# Swapping side chains on a minibinder against a Klausavirus head-to-tail adaptor

The starting design is a helical minibinder of 88 residues that lies against its target mainly through its first and fourth helices. The target is the head-to-tail adaptor from Klausavirus, or possibly one domain of it. All structures and binding outcomes here are computed predictions, and none is measured in an experiment.

Target sequence: MTTVWSWLVLARVSRLVRDIRTGEGTDDAHRGYEGMRLAVAEAISHACAPDGLNWPREDAKLLAVLERDGHSIPVDSAPYGSVVETTSGRLGMVTNGGLIESNGDALSVVPREPGRWVRAWLIPGVSYFGKATT

Starting binder sequence: SSLEEEIQKAREEIGNLIINYLLNDSDEEEEEIVEKILKISKKVIKKHGLDKLPQEFEEIREEFLESEDLTLEDVVEKMISKIEEANQ

The predicted pose of the binder on its target:
């Protein structure tokens, strides 16, 4: 079974966040980022693909996979690199200081607000470690 | 604490270092981050007597410095892979 460490998935998503924010990266990277600006699932799919984990690129489809196959966890226990559904119905990835989310224009870290995280999952095939920092 | 436990702690420390660098506006250059990664990794291998790995880590560092295509995450994966190979 193929596995990947959560820190690596989060680092790859974080690099996309940085590249989108700064406008840096190759022309190939720029051409590939449009979907990732719109959906965190696309960024997760991109981050997991080198390790053979083929996730849906659309948030609704990724959510369905997580509901079926993901390890549901309490939101207050969500570790770095896990996935959260917010009150808006959108997905984000847990990181230091909050949640990586799309605002329709960019991926960015949104600080956690009380009551905003409604469900959380560990991603199948990803190995998690460390404490959640909520 | 076993080698596996020390590798896990190093992964967490290195992961946080990289993630904070990527998500925050940092004045540091990537070369400086690689040096911090090497320092953390060398502590693990020194504690467990893996004498050949320092040379392999320096080769990875040189590859990173000479290549435009390697990322910090690539460097870490290469180092962890070498540690895991040596532990087999």
């Amino acid at each position: 079974m193929t596995t990947v460490w959560s820190w690596l998935v989060l680092a790859r998503v974080s690099r996309l966040v940085r590249d989108i924010r700064t406008g840096e990266g190759t022309d190939d990277a720029h051409r590939g980022y449009e979907g990732m600006r719109l959906a965190v699932a696309e960024a997760i799919s991109h981050a997991c693909a080198p390790d053979g984990l083929n996730w849906p690129r659309e948030d609704a489809k990724l959510l369905a996979v997580l509901e079926r196959d993901g390890h549901s966890i309490p939101v207050d226990s969500a570790p770095y690199g896990s996935v959260v559904e917010t009150t808006s119905g959108r997905l984000g990835m847990v990181t230091n200081g909050g949640l990586i989310e799309s605002n329709g224009d960019a991926l960015s870290v949104v600080p956690r607000e009380p009551g905003r995280w409604v469900r959380a999952w560990l991603i199948p095939g990803v190995s998690y470690f460390g404490k959640a920092t909520t | 604490s076993s080698l596996e436990e020390e590798i896990q702690k190093a992964r967490e420390e290195i992961g946080n270092l990289i993630i904070n660098y990527l998500l925050n506006d940092s004045d540091e250059e990537e070369e400086e981050i690689v040096e911090k990664i090497l320092k953390i990794s060398k502590k693990v291998i020194k504690k467990h007597g893996l004498d050949k790995l320092p040379q392999e880590f320096e080769e990875i560092r040189e590859e990173f410095l000479e290549s435009e295509d390697l990322t910090l995450e690539d460097v870490v994966e290469k180092m962890i892979s070498k540690i895991e190979e040596a532990n087999q």

On the binder's first helix, Q8, R11 and E12 gather around target F129, with R11 also reaching target W5. Farther along, binder I19, L22 and L23 lie against a target helix, between them covering its L10, A11, S14, R15 and V17. From the binder's fourth helix, V76 meets target W7, while E73 and E77 rest on target L8. Salt bridges join binder D25 to target R21, and binder E30 and E73 to target R15. Each trial makes a swap in the best design so far and is judged against that design.

Trial 1. Following L23F, predicted binding to the target is greatly reduced. Binder L23, at the end of the first helix, nestles among target S14, V17, T95 and V109, and its backbone forms a hydrogen bond with target R21. With phenylalanine there, the binder cannot be placed reliably. The larger, rigid ring probably fits this hollow poorly, and leucine stays.

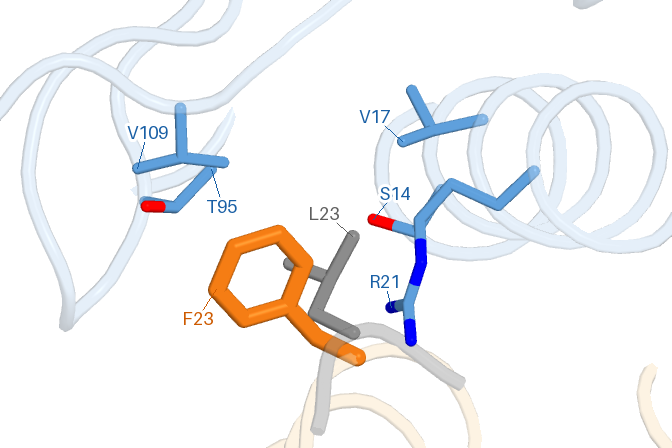
L23F, with the old side chain in gray, the new one in orange, and target S14, V17, R21, T95 and V109 in blue. Only one of the repeated predictions is pictured each time, with dashes for its possible hydrogen bonds; some don't hold up in repeat predictions, and the text doesn't count them.

Trial 2. With G15A, the binder is expected to bind about as tightly as before. Glycine in the binder's first helix only grazes target W7, whereas alanine's methyl group rests against it. Elsewhere, binder T71 loses touch with target R15. An added contact need not bring a net gain, and the swap is not kept.

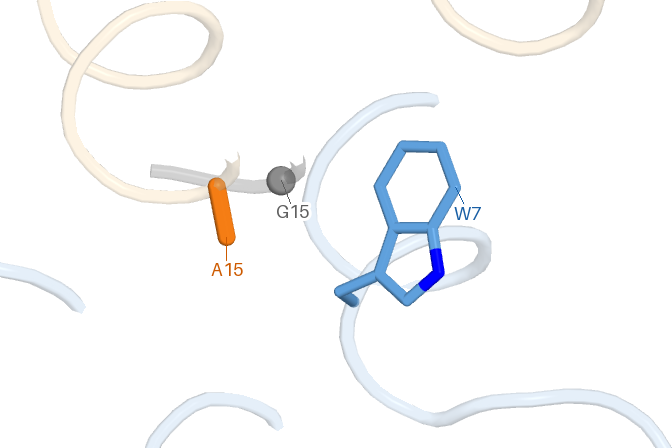
G15A beside target W7.

Trial 3. Carrying E73W, the binder is predicted to attach far less firmly. Binder E73, on the fourth helix, lies against target L8 and R15 and pairs with the arginine's positive charge. Tryptophan removes the negative charge and adds considerable bulk. Either could be responsible, since the variant has no dependable bound arrangement to inspect. Glutamate stays.

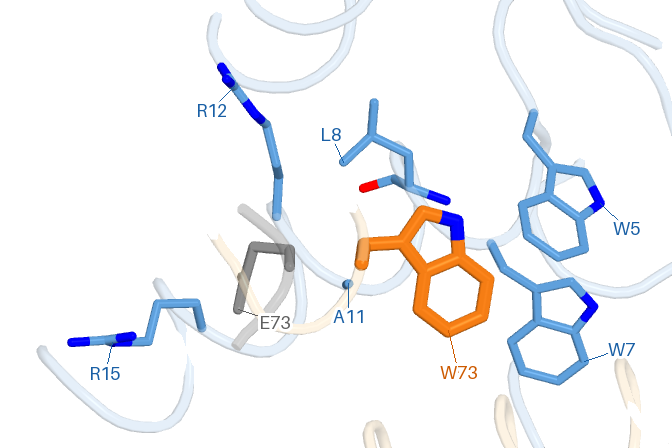
E73W among target W5, W7, L8, A11, R12 and R15.

Trial 4. Introduced into this binder, N24Q is a roughly neutral change for modelled binding. This binder loop residue skims target R18 and R21 as either asparagine or glutamine, so the longer amide appears to find nothing new to hold. Binder E73 stops packing against target R15, at no evident cost. The starting design remains the best design so far.

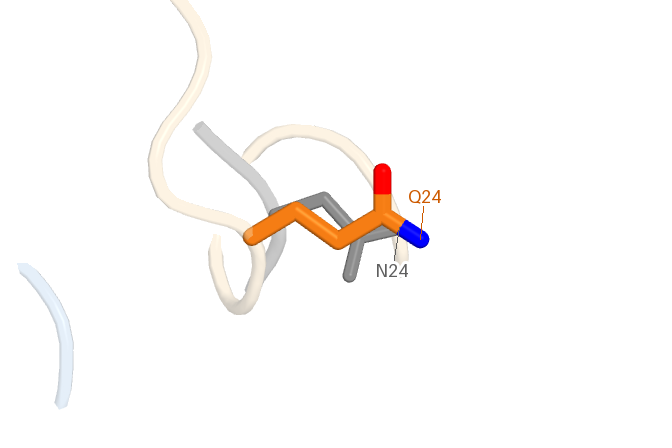
N24Q, with no target residue near enough to be drawn.

Trial 5. E77S likely makes the design a looser binder, according to the prediction. Glutamate on the binder's fourth helix leans on target L8, which the shorter serine hardly reaches. Binder I14 and I18 pick up contact with target W7, while binder T71 loses target R15. The result suggests that glutamate's length is useful, as even a charged residue can pack through its carbon atoms. The swap is dropped.

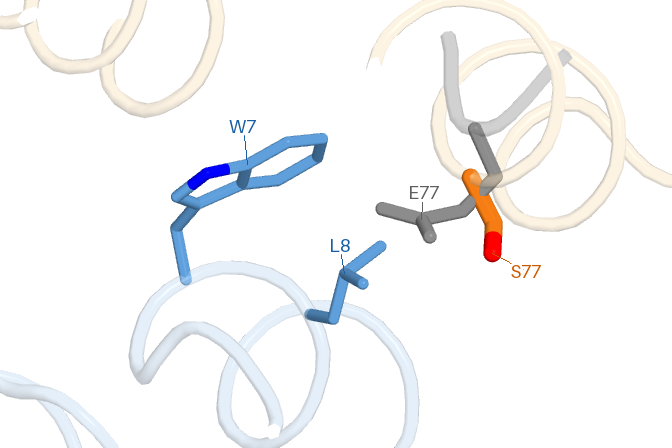
E77S with target W7 and L8.

Trial 6. Following L23H, computed binding is sharply reduced. Leucine's fit among target S14, V17, T95 and V109 gives way to a complex with no trustworthy placement. Histidine is much more polar than phenylalanine, yet both fare badly, which suggests that this site prefers a branched aliphatic side chain to a flat ring. Leucine is retained.

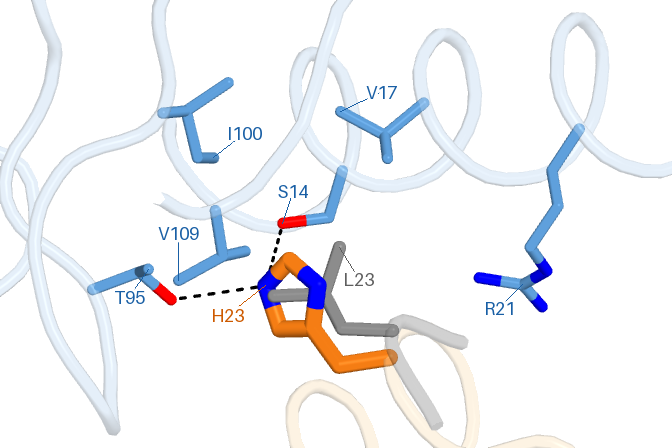
L23H amid target S14, V17, R21, T95, I100 and V109.

Trial 7. With R11V, the binder is expected to bind more tightly. Arginine on the binder's first helix touches target W5 and F129, and valine keeps both while adding target W7. A compact nonpolar group plausibly suits this aromatic patch better than a long, charged one. Changes farther away may contribute too: binder L22 reaches target R18, binder I80 meets target W5, and binder E77 forms a salt bridge with target R12. R11V is carried forward.

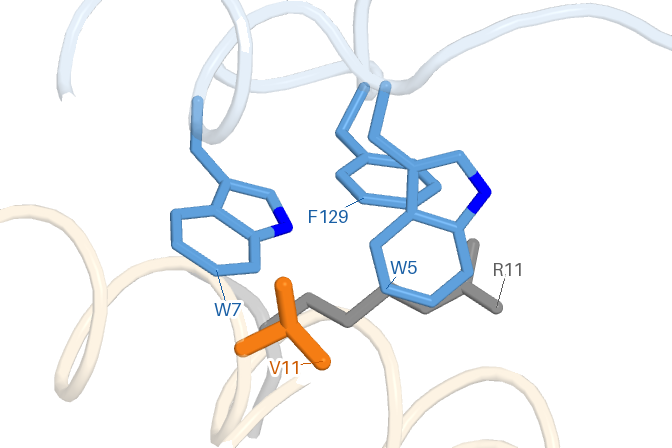
R11V with target W5, W7 and F129.

Trial 8. Carrying L22Y, the binder is predicted to attach far more firmly. Near the end of the binder's first helix, tyrosine has the same partners as leucine: target A11, S14, R15 and R18, plus a backbone hydrogen bond to target R21. Its broad ring may cover the arginine side chains more fully, as aromatic rings often do. A salt bridge also appears between binder E30 and target R18 and may account for part of the gain. The best design so far is now R11V/L22Y.

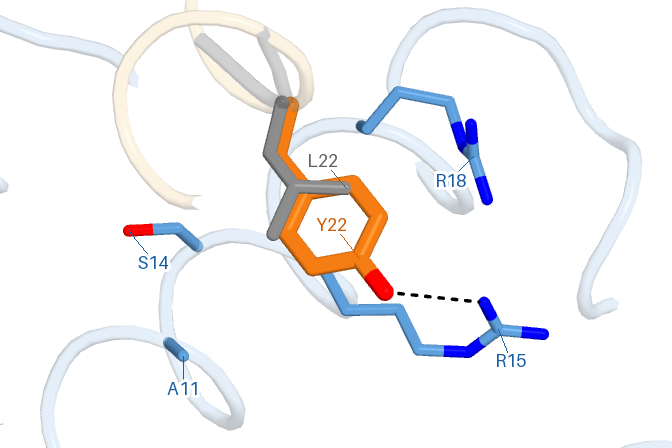
L22Y against target A11, S14, R15 and R18.

Trial 9. Introduced into this binder, Y22F is a setback for predicted binding. Without its hydroxyl, the ring still lies on target S14, R15 and R18 but leaves target A11. Binder I19 also loses target A11, and binder T71 and E73 lose target R15 and W7, respectively. No hydrogen bond is evident for the hydroxyl itself, so it may help by influencing how the ring and its neighbors sit. Tyrosine stays.

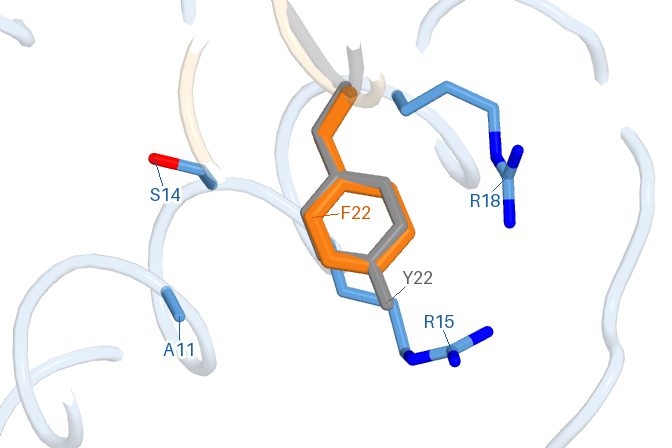
Y22F with target A11, S14, R15 and R18.

Trial 10. E12D likely leaves the binder neither tighter nor looser in the model. By this stage, binder E12 on the first helix only brushes target F129, and aspartate does the same. Shortening a peripheral side chain while keeping its charge seems to matter little, and the swap is not adopted.

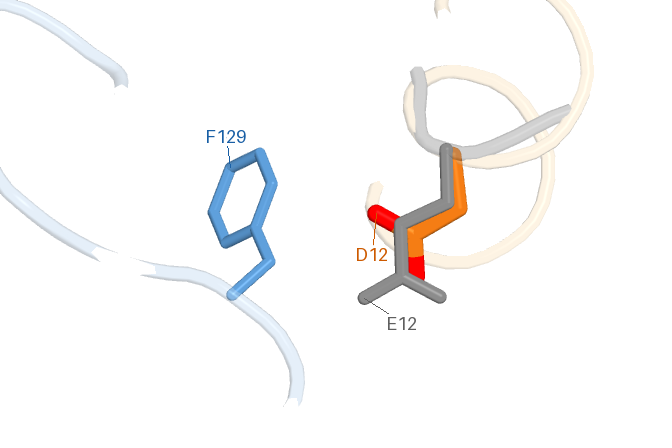
E12D near target F129.

Trial 11. Following E30Y, predicted binding is reduced. Binder E30 reaches from the second helix to form its salt bridge with target R18, whereas tyrosine makes no lasting contact with the target. The lost charge pair is the probable cause: a ring that serves well beside this arginine from binder position 22 need not do so from another. Glutamate stays.

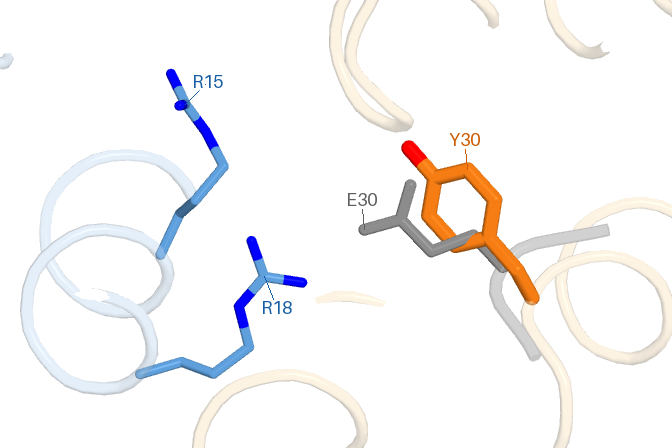
E30Y with target R15 and R18.

Trial 12. With E73Q, the binder is expected to bind less tightly. Binder E73 now rests against target W7, L8 and R12, and glutamine keeps only L8. The two side chains are nearly the same size, so negative charge near target R12 and R15 probably matters, even though E73 shows no salt bridge at this stage. That reading also fits E73W. The swap is dropped.

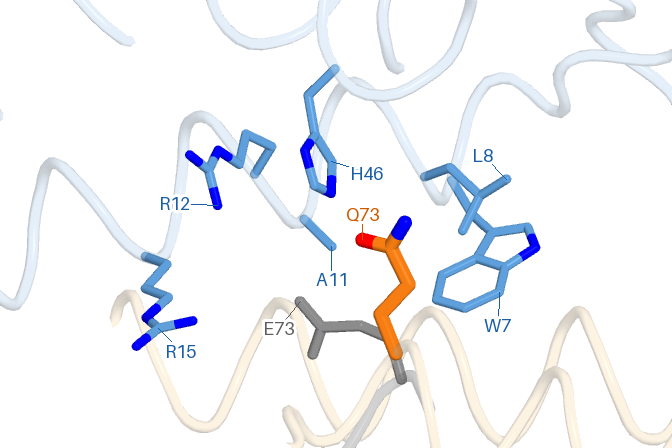
E73Q among target W7, L8, A11, R12, R15 and H46.

Trial 13. Carrying V11Y, the binder is predicted to attach with about equal firmness. Binder V11 sits against target W5 and W7, while tyrosine makes only glancing contact with W7. Binder E12 regains target F129, and binder E73 loses target W7. The contacts do not explain why giving up this packing costs so little. They do hint that removing arginine mattered more in R11V than valine's exact fit. Valine is retained.

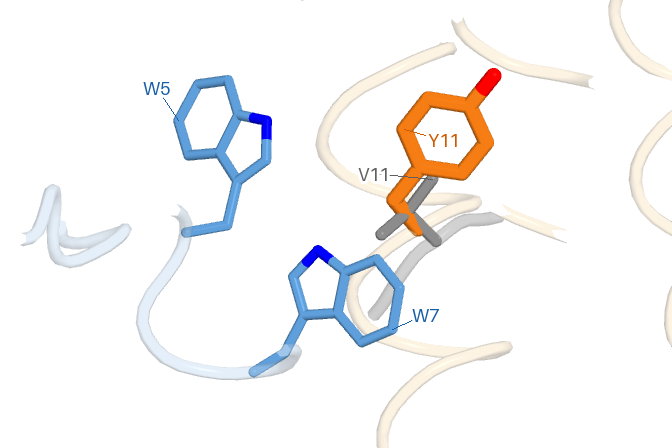
V11Y beside target W5 and W7.

Trial 14. Introduced into this binder, E30Q is a large setback for computed binding. The neutral amide scarcely reaches target R18, where glutamate forms a salt bridge. The bridge from binder E77 to target R12 also goes, as does the contact of binder I19 with target A11. New packing of binder E12 on target F129 and binder I18 on target W7 does not compensate. Together with E30Y, this points to a need for negative charge here, and E30 stays.

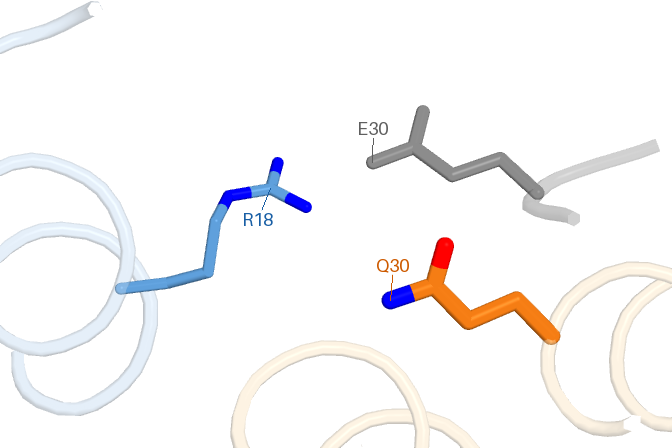
E30Q near target R18, with the old binder laid onto the new pose.

Trial 15. L23F, now tried on R11V/L22Y, likely makes a far looser binder in the model. This time there is a bound arrangement to examine. Phenylalanine keeps leucine's contacts with target S14, V17, I100 and V109, but loses target T95 and the backbone hydrogen bond to target R21. Binder Y22 leaves target A11, binder E30 loses its bridge to target R18, and binder E73 trades target W7 for A11. The ring seems to unsettle the wider interface, so leucine stays.

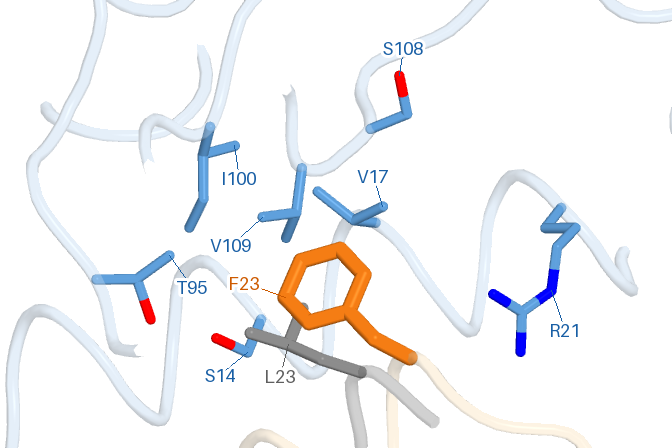
L23F amid target S14, V17, R21, T95, I100, S108 and V109.

Trial 16. Following V76A, predicted binding is enhanced. Alanine on the binder's fourth helix touches target W7, just as valine does. Farther along that helix, I80 gains target W7 and E84 gains target W5, while binder V11 releases W5 and binder E73 releases W7. The smaller side chain may let the helix settle more comfortably against the tryptophans. V76A is kept.

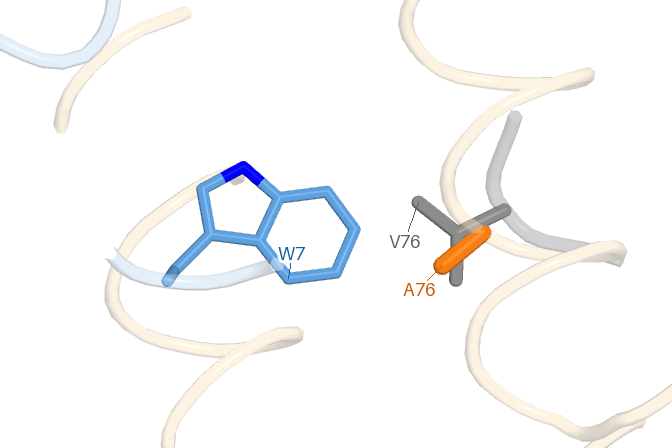
V76A beside target W7.

The best design overall is R11V/L22Y/V76A. It is predicted to bind far better than the starting design, and its interface is modelled with confidence.

Final binder sequence: SSLEEEIQKAVEEIGNLIINYYLNDSDEEEEEIVEKILKISKKVIKKHGLDKLPQEFEEIREEFLESEDLTLEDVAEKMISKIEEANQ

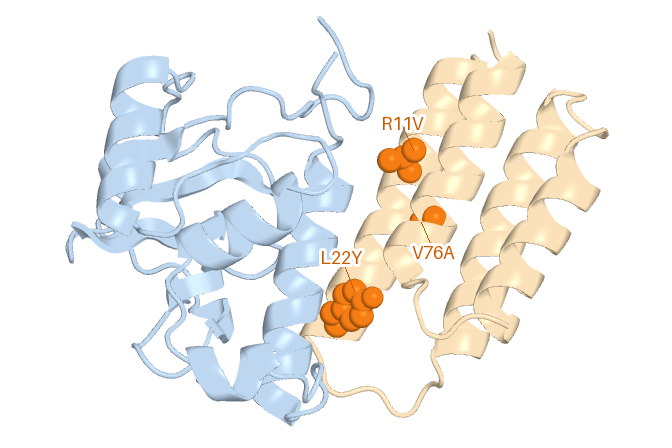
The whole final complex, with the target in pale blue, the binder in pale orange, and the side chains of R11V/L22Y/V76A as orange spheres.

Against this target, the predictions favor an interface anchored at the end of the binder's first helix. Binder I19 covers target L10 and A11, tyrosine at position 22 lies across target A11, S14, R15 and R18, and leucine at position 23 fills the hollow by target V17, T95 and V109. Tyrosine does better than leucine or phenylalanine at 22, whereas the rings tried at 23 are best avoided.

Around the target's arginines, the predictions favor acidic side chains. Binder D25 pairs with target R21, binder E30 with target R18, and binder E77 with target R12, while binder E73 lies against target L8 and R12. Every uncharged replacement tried at 30, 73 or 77 weakens predicted binding, even glutamine at 30 and 73.

Beside target W5 and W7, they favor modest nonpolar residues: alanine at binder position 76, with I80 packing nearby, and valine in place of arginine at 11, where tyrosine does about as well. Conservative swaps at binder positions 12, 15 and 24 make little predicted difference.